The binder covers a surface of tRNA(adenine(34)) deaminase made of a strand, a nearby helix and the loops around them. This target comes from ecological metagenomes, and its sequence may be one domain of the enzyme. The binder is a 94-residue minibinder.

Target: MKSKRLDDCYLYTTFEPCPMCTSAVIWAKMKGIVFGANMNDETEQCPQRIKIRCFNIIKKGTPKLELYSNFMRKECKELLKLCR

Starting binder: GKPVVIIYWDSRFLSLAASSPELLDKAEKYLEEKGKKLEDLEDYVVIFYFDDEGNIVEAEIEKASKKSKKKGLSKLARRLMKKIIKAAKKILKR

At the start, the binder's second strand forms backbone hydrogen bonds with target Y10, Y12 and T14, while its second helix lies against target Y12, F71, M72 and E75. All structures and effects here come from computation, not from experiment. Every mutation is in the binder, and each mutant is built on the best design so far and compared with it.

## Mutant 1

The mutations are L to Y at position 73, a loop residue without steady target contact, and L to I at position 92, a helix residue resting on target Y12. The predicted verdict is greatly improved binding, and both are carried forward.

Y73 lies against target L79 and L82, while I92 only grazes target Y12. The binder shifts, and its K70 gains a backbone hydrogen bond with target L82. Covering two leucines with a ring plausibly helps, though the mutations' effects cannot be separated.

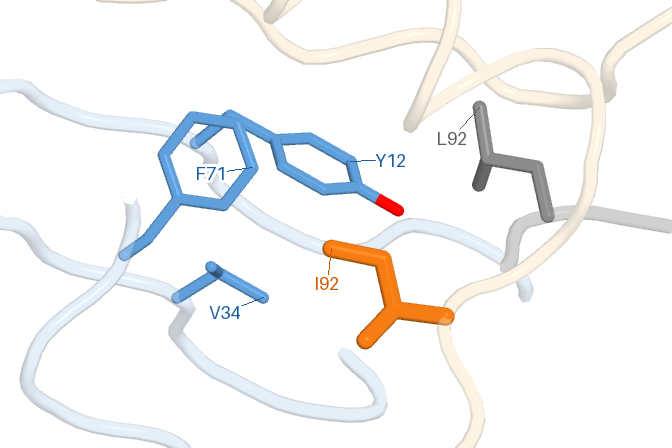
L to I at position 92 near target Y12, V34 and F71, with the old binder laid onto the new pose, the old side chain gray, the new one orange and target residues blue. The close-ups each come from a single predicted structure, whose polar contacts are dashed; the text follows the consensus of the predictions, so the two can differ.

## Mutant 2

This mutant has V to M at position 4, A to V at 18 and I to Q at 91. The strand valine contacts target L6, the alanine skims target D8 to Y10, and the helix isoleucine has no steady partner. Together they are predicted to hurt binding badly and are dropped.

V18 bonds to the backbone of target Y10, and Q91 reaches target Y68 and F71. However, M4 leaves target L6, and binder L76 and L80 lose contacts. The longer methionine may fit poorly.

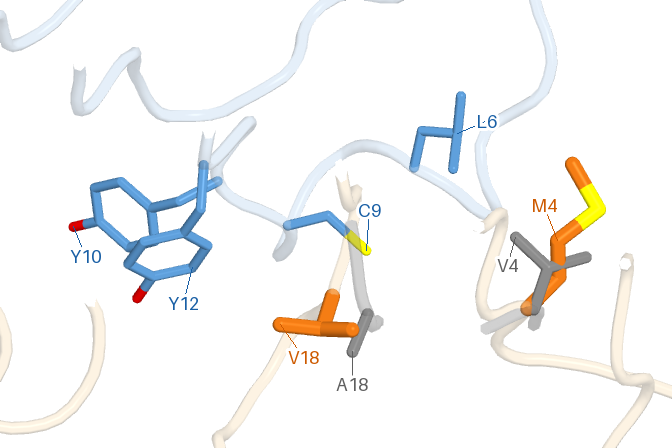
A to V at position 18 and V to M at 4, with target L6, C9, Y10 and Y12.

## Mutant 3

Next come S to N at position 15, K to M at 69 and K to V at 70. The serine hydrogen-bonds to target T13. Both loop lysines sit by target L82 and R84, with K70 bonded to the L82 backbone. With these in place, predicted binding is much weaker, so none is kept.

No reliable pose emerges. Asparagine may crowd the paired strands, or branched valine may distort the loop.

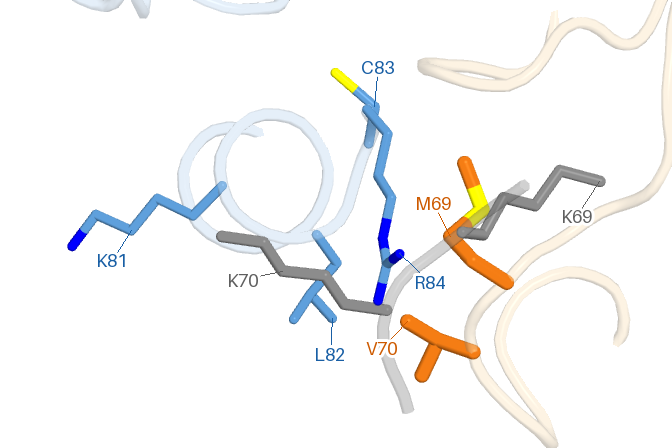
K to V at position 70 and K to M at 69, laid onto the earlier pose beside target K81, L82, C83 and R84.

## Mutant 4

K to Y at position 2, a loop residue brushing target K4 and R5, accompanies A to V at 18 and I to Q at 91, two sites with little target contact. The combination improves predicted affinity and becomes the best design so far.

V18 gains the backbone bond with target Y10, and binder K83 forms a salt bridge with target E75. Y2 hardly touches the target, though removing a lysine might ease repulsion there. Since mutant 2 shares the other two mutations, the difference lies in methionine at 4 hurting, tyrosine at 2 helping, or both.

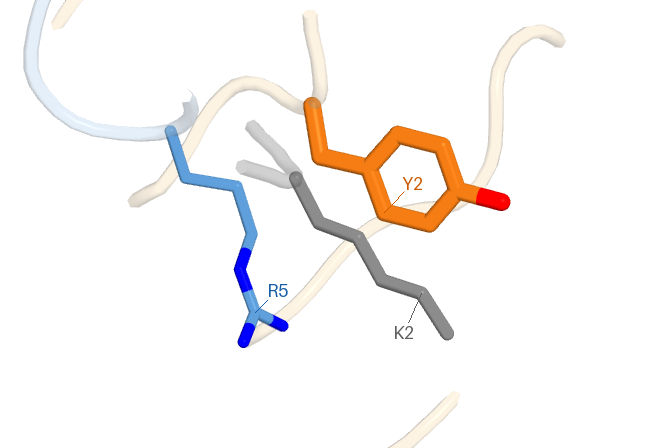
K to Y at position 2 beside target R5, with the old binder laid onto the new pose.

## Mutant 5

The mutations are K to L at position 70, A to I at 77 and K to R at 93. K70 bonds to target L82, A77 grazes target L79, and K93 lies across target Y10, V34 and Y68. The computed verdict is sharply reduced binding, and the mutant is discarded.

L70 and I77 both reach target L79, but the pose shifts and binder L14, Y73 and L76 lose it. The backbone bond at 70 and most contact at 93 also go. The added hydrophobic bulk seems to displace existing contacts.

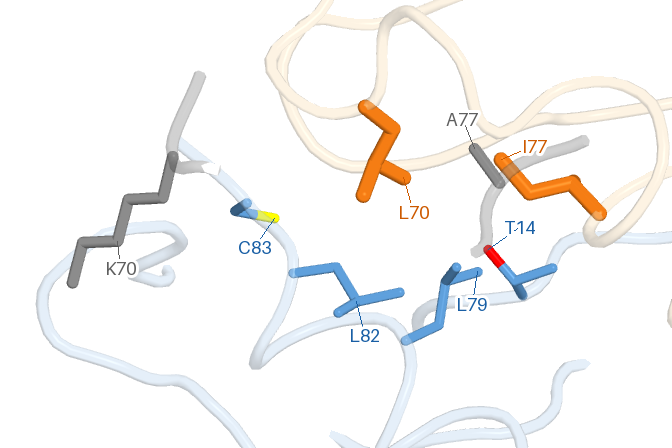
K to L at position 70 and A to I at 77 near target T14, L79, L82 and C83, with the old binder laid onto the new pose.

## Mutant 6

Here the changes are L to N at position 14, L to V at 80 and K to F at 93. L14 pairs with target T14 and touches L79, L80 contacts target E75, C76 and L79, and K93 covers target Y10. The set is predicted to hurt binding severely and is rejected.

The complex cannot be modelled with confidence. Valine may be too short to reach the target helix, and asparagine may be too polar beside a leucine.

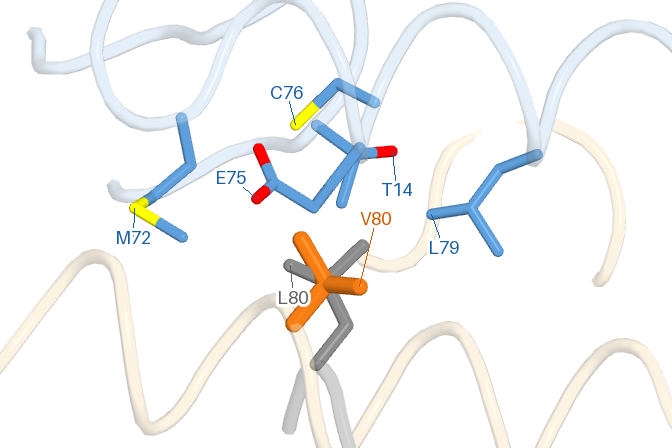
L to V at position 80, with target T14, M72, E75, C76 and L79.

## Mutant 7

Y to L at position 73, Q to I at 91 and I to L at 92 restore starting residues. The tyrosine covers target L79 and L82, Q91 skims target Y12, and I92 now hydrogen-bonds to it. With these reversions, modelled binding is far weaker, so they are not adopted.

I91 and L92 both nestle against target Y12, but L73 has no steady contact and binder K70 releases target L82. Losing the loop's hold probably outweighs the added packing.

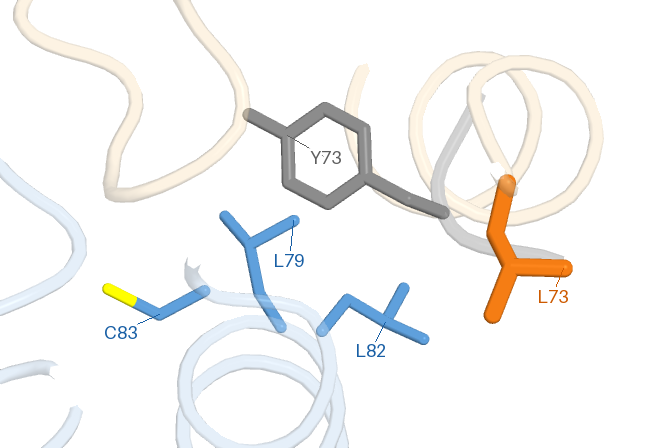
Y to L at position 73, with target L79, L82 and C83.

## Mutant 8

This mutant combines L to S at position 14, K to Q at 69 and Q to M at 91. L14 pairs with target T14, while the other two lightly touch the target, K69 at L82 and R84, and Q91 at Y12. Predicted affinity falls steeply, and the best design so far stands.

No dependable pose is found. As with asparagine, a polar group at 14 may be unwelcome near target L79.

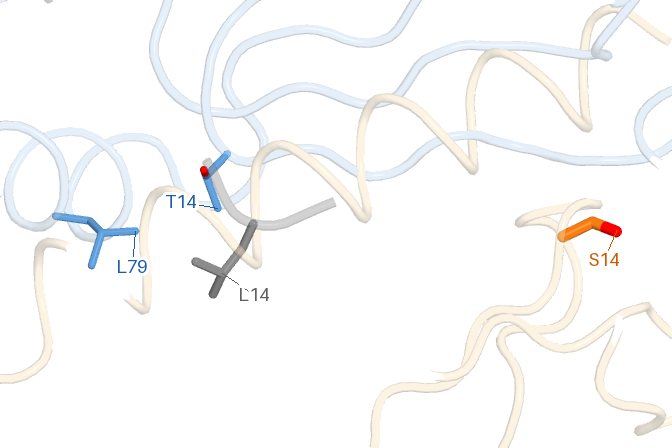
L to S at position 14, laid onto the earlier pose beside target T14 and L79.

## Mutant 9

The mutations are L to K at position 14, K to M at 69 and L to M at 76. L14 pairs with target T14, K69 brushes the target's tail, and L76 lies against target E78, L79 and L82. The predicted verdict is greatly reduced binding, and all are dropped.

M69 gains target C83 and R84, but the pose shifts, K14 loses the hydrogen bonds to target T14, and M76 loses target L82. A long, charged residue at 14 likely disrupts the strand pairing.

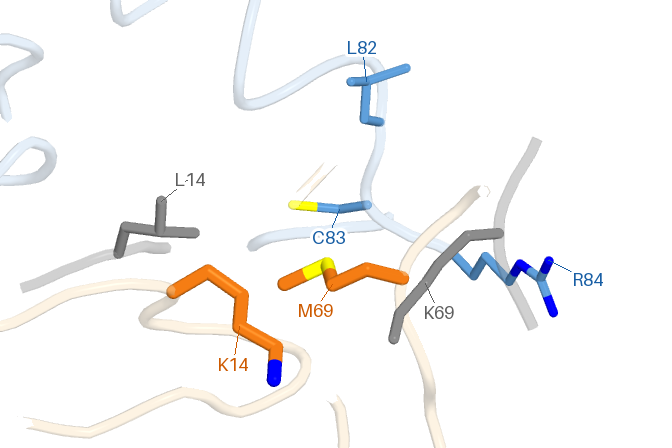
L to K at position 14 and K to M at 69, with target L82, C83 and R84 and the old binder laid onto the new pose.

## Mutant 10

K to Q at position 71 comes with L to S at 76 and K to T at 83. K71 skims target L82, L76 rests on the target helix, and K83 contacts target M72 and E75. These are computed to hurt binding considerably and are not retained.

The binder shifts, all three new residues make only faint contact, and the salt bridge disappears. Serine probably leaves target L79 and L82 without enough hydrophobic cover.

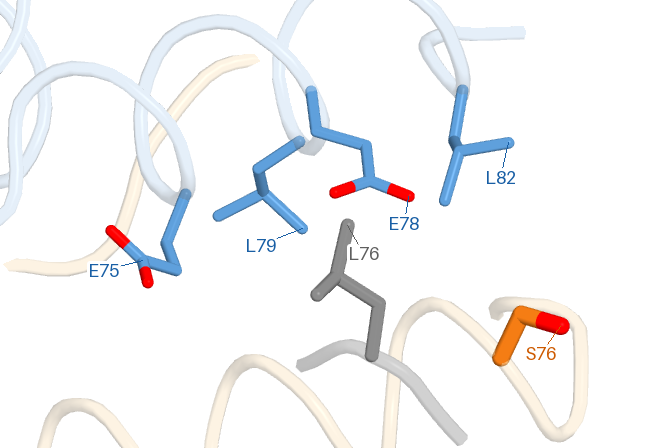
L to S at position 76, with target E75, E78, L79 and L82.

## Mutant 11

Y to I at position 73 replaces the ring against target L79 and L82, and K to T at 93 replaces the chain across target Y10, V34 and Y68. With both in place, binding is expected to be much weaker, and neither is kept.

The binder's placement is uncertain. Threonine may lack lysine's reach, or isoleucine may suit the loop poorly.

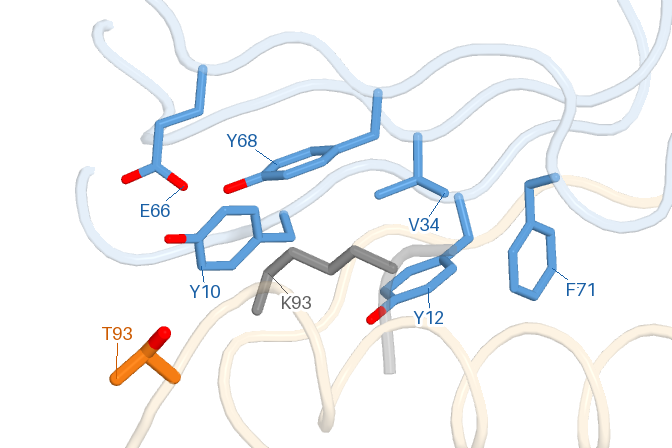
K to T at position 93, laid onto the earlier pose near target Y10, Y12, V34 and Y68.

## Mutant 12

The changes are Y to K at position 2, F to G at 13 and Y to L at 73. Y2 grazes target R5, F13 grazes target T13 to F15, and Y73 covers target L79 and L82. They greatly weaken predicted affinity and are set aside.

L73 keeps only target L82, and binder K70 loses its backbone bond, as in mutant 7. Leucine may support this loop poorly, and glycine could also loosen the strand.

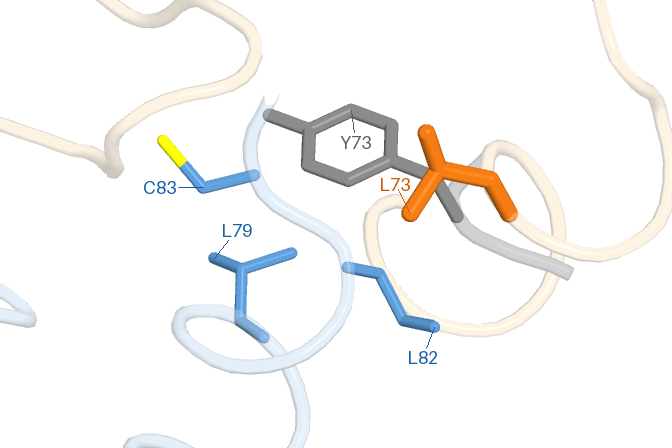
Y to L at position 73, with target L79, L82 and C83.

## Mutant 13

This mutant has L to E at position 14, S to G at 15 and A to M at 88, sites that contact target T14, T13 and Y12, respectively. The modelled verdict is far poorer binding, so nothing carries forward.

No convincing pose results. Glutamate may bury a charge, glycine may destabilize the strand, and methionine may crowd target Y12.

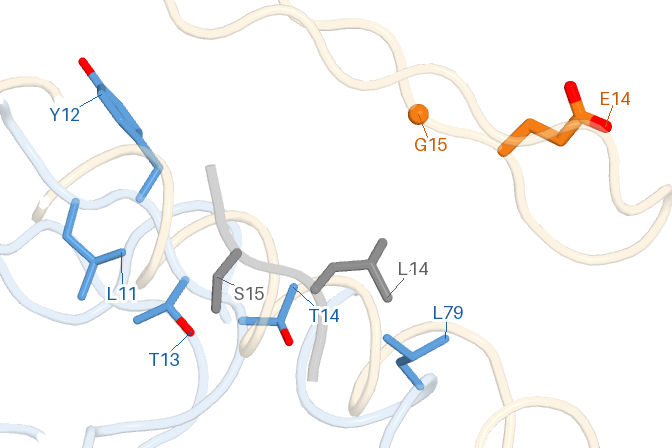
L to E at position 14 and S to G at 15, laid onto the earlier pose beside target Y12, T13, T14 and L79.

## Mutant 14

L to F at position 14 and V to E at 18 alter residues paired with target T14 and Y10, while A to E at 77 alters one close to target L79. The trio is predicted to hurt binding heavily and is dropped.

The model cannot place the binder reliably. The ring may be too large, or the glutamates may suit these nonpolar surroundings poorly.

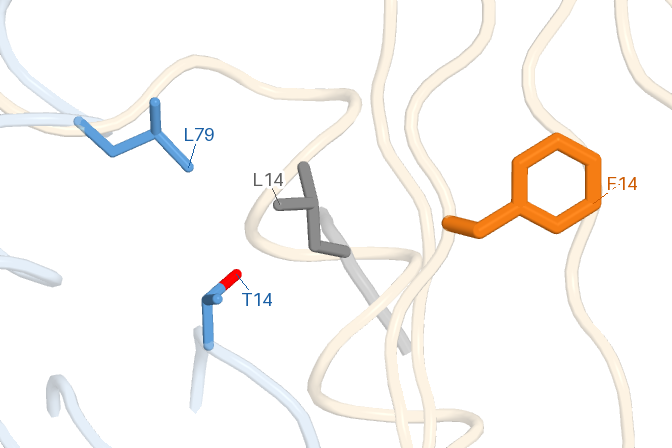
L to F at position 14, laid onto the earlier pose beside target T14 and L79.

## Mutant 15

The mutations are L to P at position 14, which pairs with target T14, and R to K at 79, which forms a salt bridge with target E75. With these in place, predicted binding is about the same, and the best design so far is retained.

P14 keeps a backbone bond with target T14 and touches L79. Proline has no amide hydrogen to donate, but its compact, nonpolar ring apparently fits. K79 loses the salt bridge, suggesting that it is dispensable or offset by new contacts, such as binder F13 with target C46.

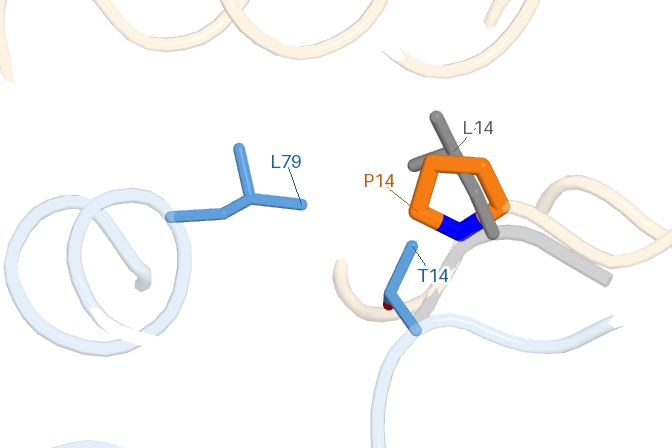
L to P at position 14, with target T14 and L79.

## Mutant 16

Next are R to Q at position 12, L to A at 16 and A to W at 87. R12 contacts target C46, L16 pairs with target Y12, and A87 rests on target F71. Computed affinity is much weaker, and the mutant is discarded.

No trustworthy pose is obtained. Tryptophan may be too large for the space against target F71, though the other mutations could contribute.

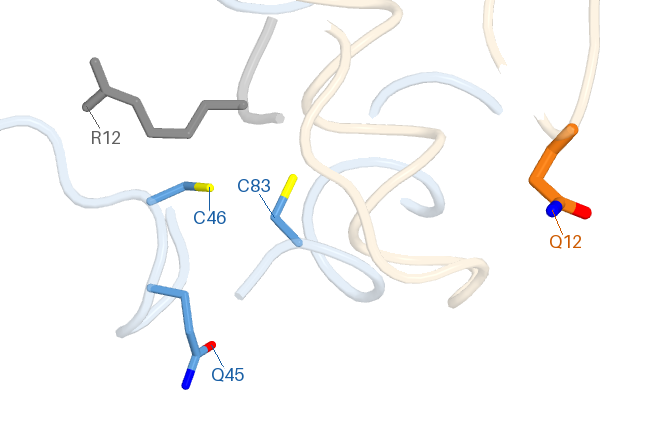
R to Q at position 12, laid onto the earlier pose near target Q45, C46 and C83.

## Mutant 17

This mutant carries L to A at position 14, Y to N at 73 and K to G at 83. L14 pairs with target T14, Y73 covers target L79 and L82, and K83 contacts target M72 and E75. The predicted verdict is improved binding, and all three are kept.

A14 preserves the hydrogen bonds to target T14, N73 still touches target L82, and G83 gives up the salt bridge. Binder A77 now reaches target L79, and the loop's backbone bond moves from binder K70 and target L82 to binder K71 and target R84. Smaller side chains may let the surfaces settle together, although no single mutation can be credited.

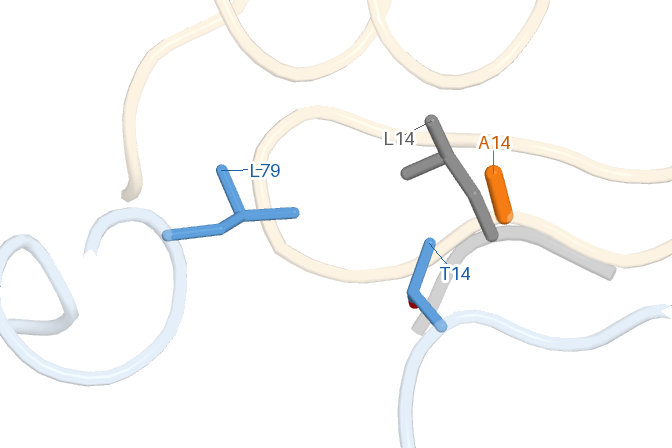
L to A at position 14, with target T14 and L79.

## What the target wants

The best design overall is mutant 17, which also inherits Y2, V18, Q91 and I92. It has a confidently modelled interface and is predicted to bind far better than the starting binder.

Final binder: GYPVVIIYWDSRFASLAVSSPELLDKAEKYLEEKGKKLEDLEDYVVIFYFDDEGNIVEAEIEKASKKSKKKGNSKLARRLMKGIIKAAKKQIKR

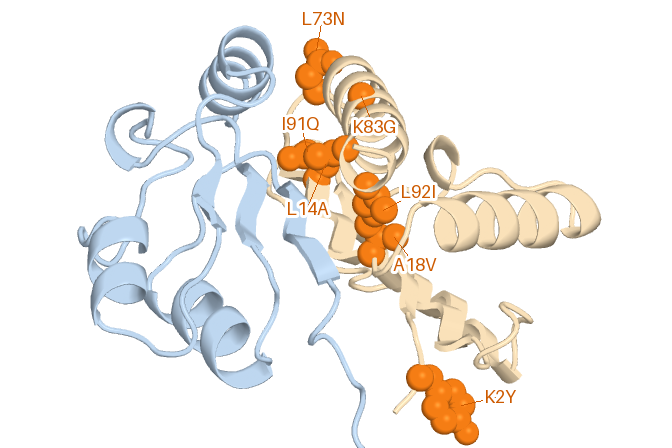
The final complex, with the target pale blue, the binder pale orange and side chains that differ from the start as orange spheres.

The predictions favor backbone pairing of binder positions 14, 16 and 18 with target T14, Y12 and Y10. Position 14 appears to need a nonpolar, nonaromatic residue such as alanine, leucine or proline. Every mutant with a polar, charged or aromatic residue there fares much worse, as do those replacing S15, though always alongside other mutations.

On the binder's helix, the predictions favor hydrophobic L76, L80 and I84 against target L79, M72 and F71, with small alanines at 77, 87 and 88. Salt bridges to target E75 appear optional. The binder's loop does best with a backbone bond to the target's tail and with tyrosine or asparagine at 73, rather than leucine or isoleucine.

The predictions also argue for keeping binder V4, K70 and K93, and against shortening the helix leucines or adding bulk where the surfaces already meet, since new contacts often come at the expense of existing ones.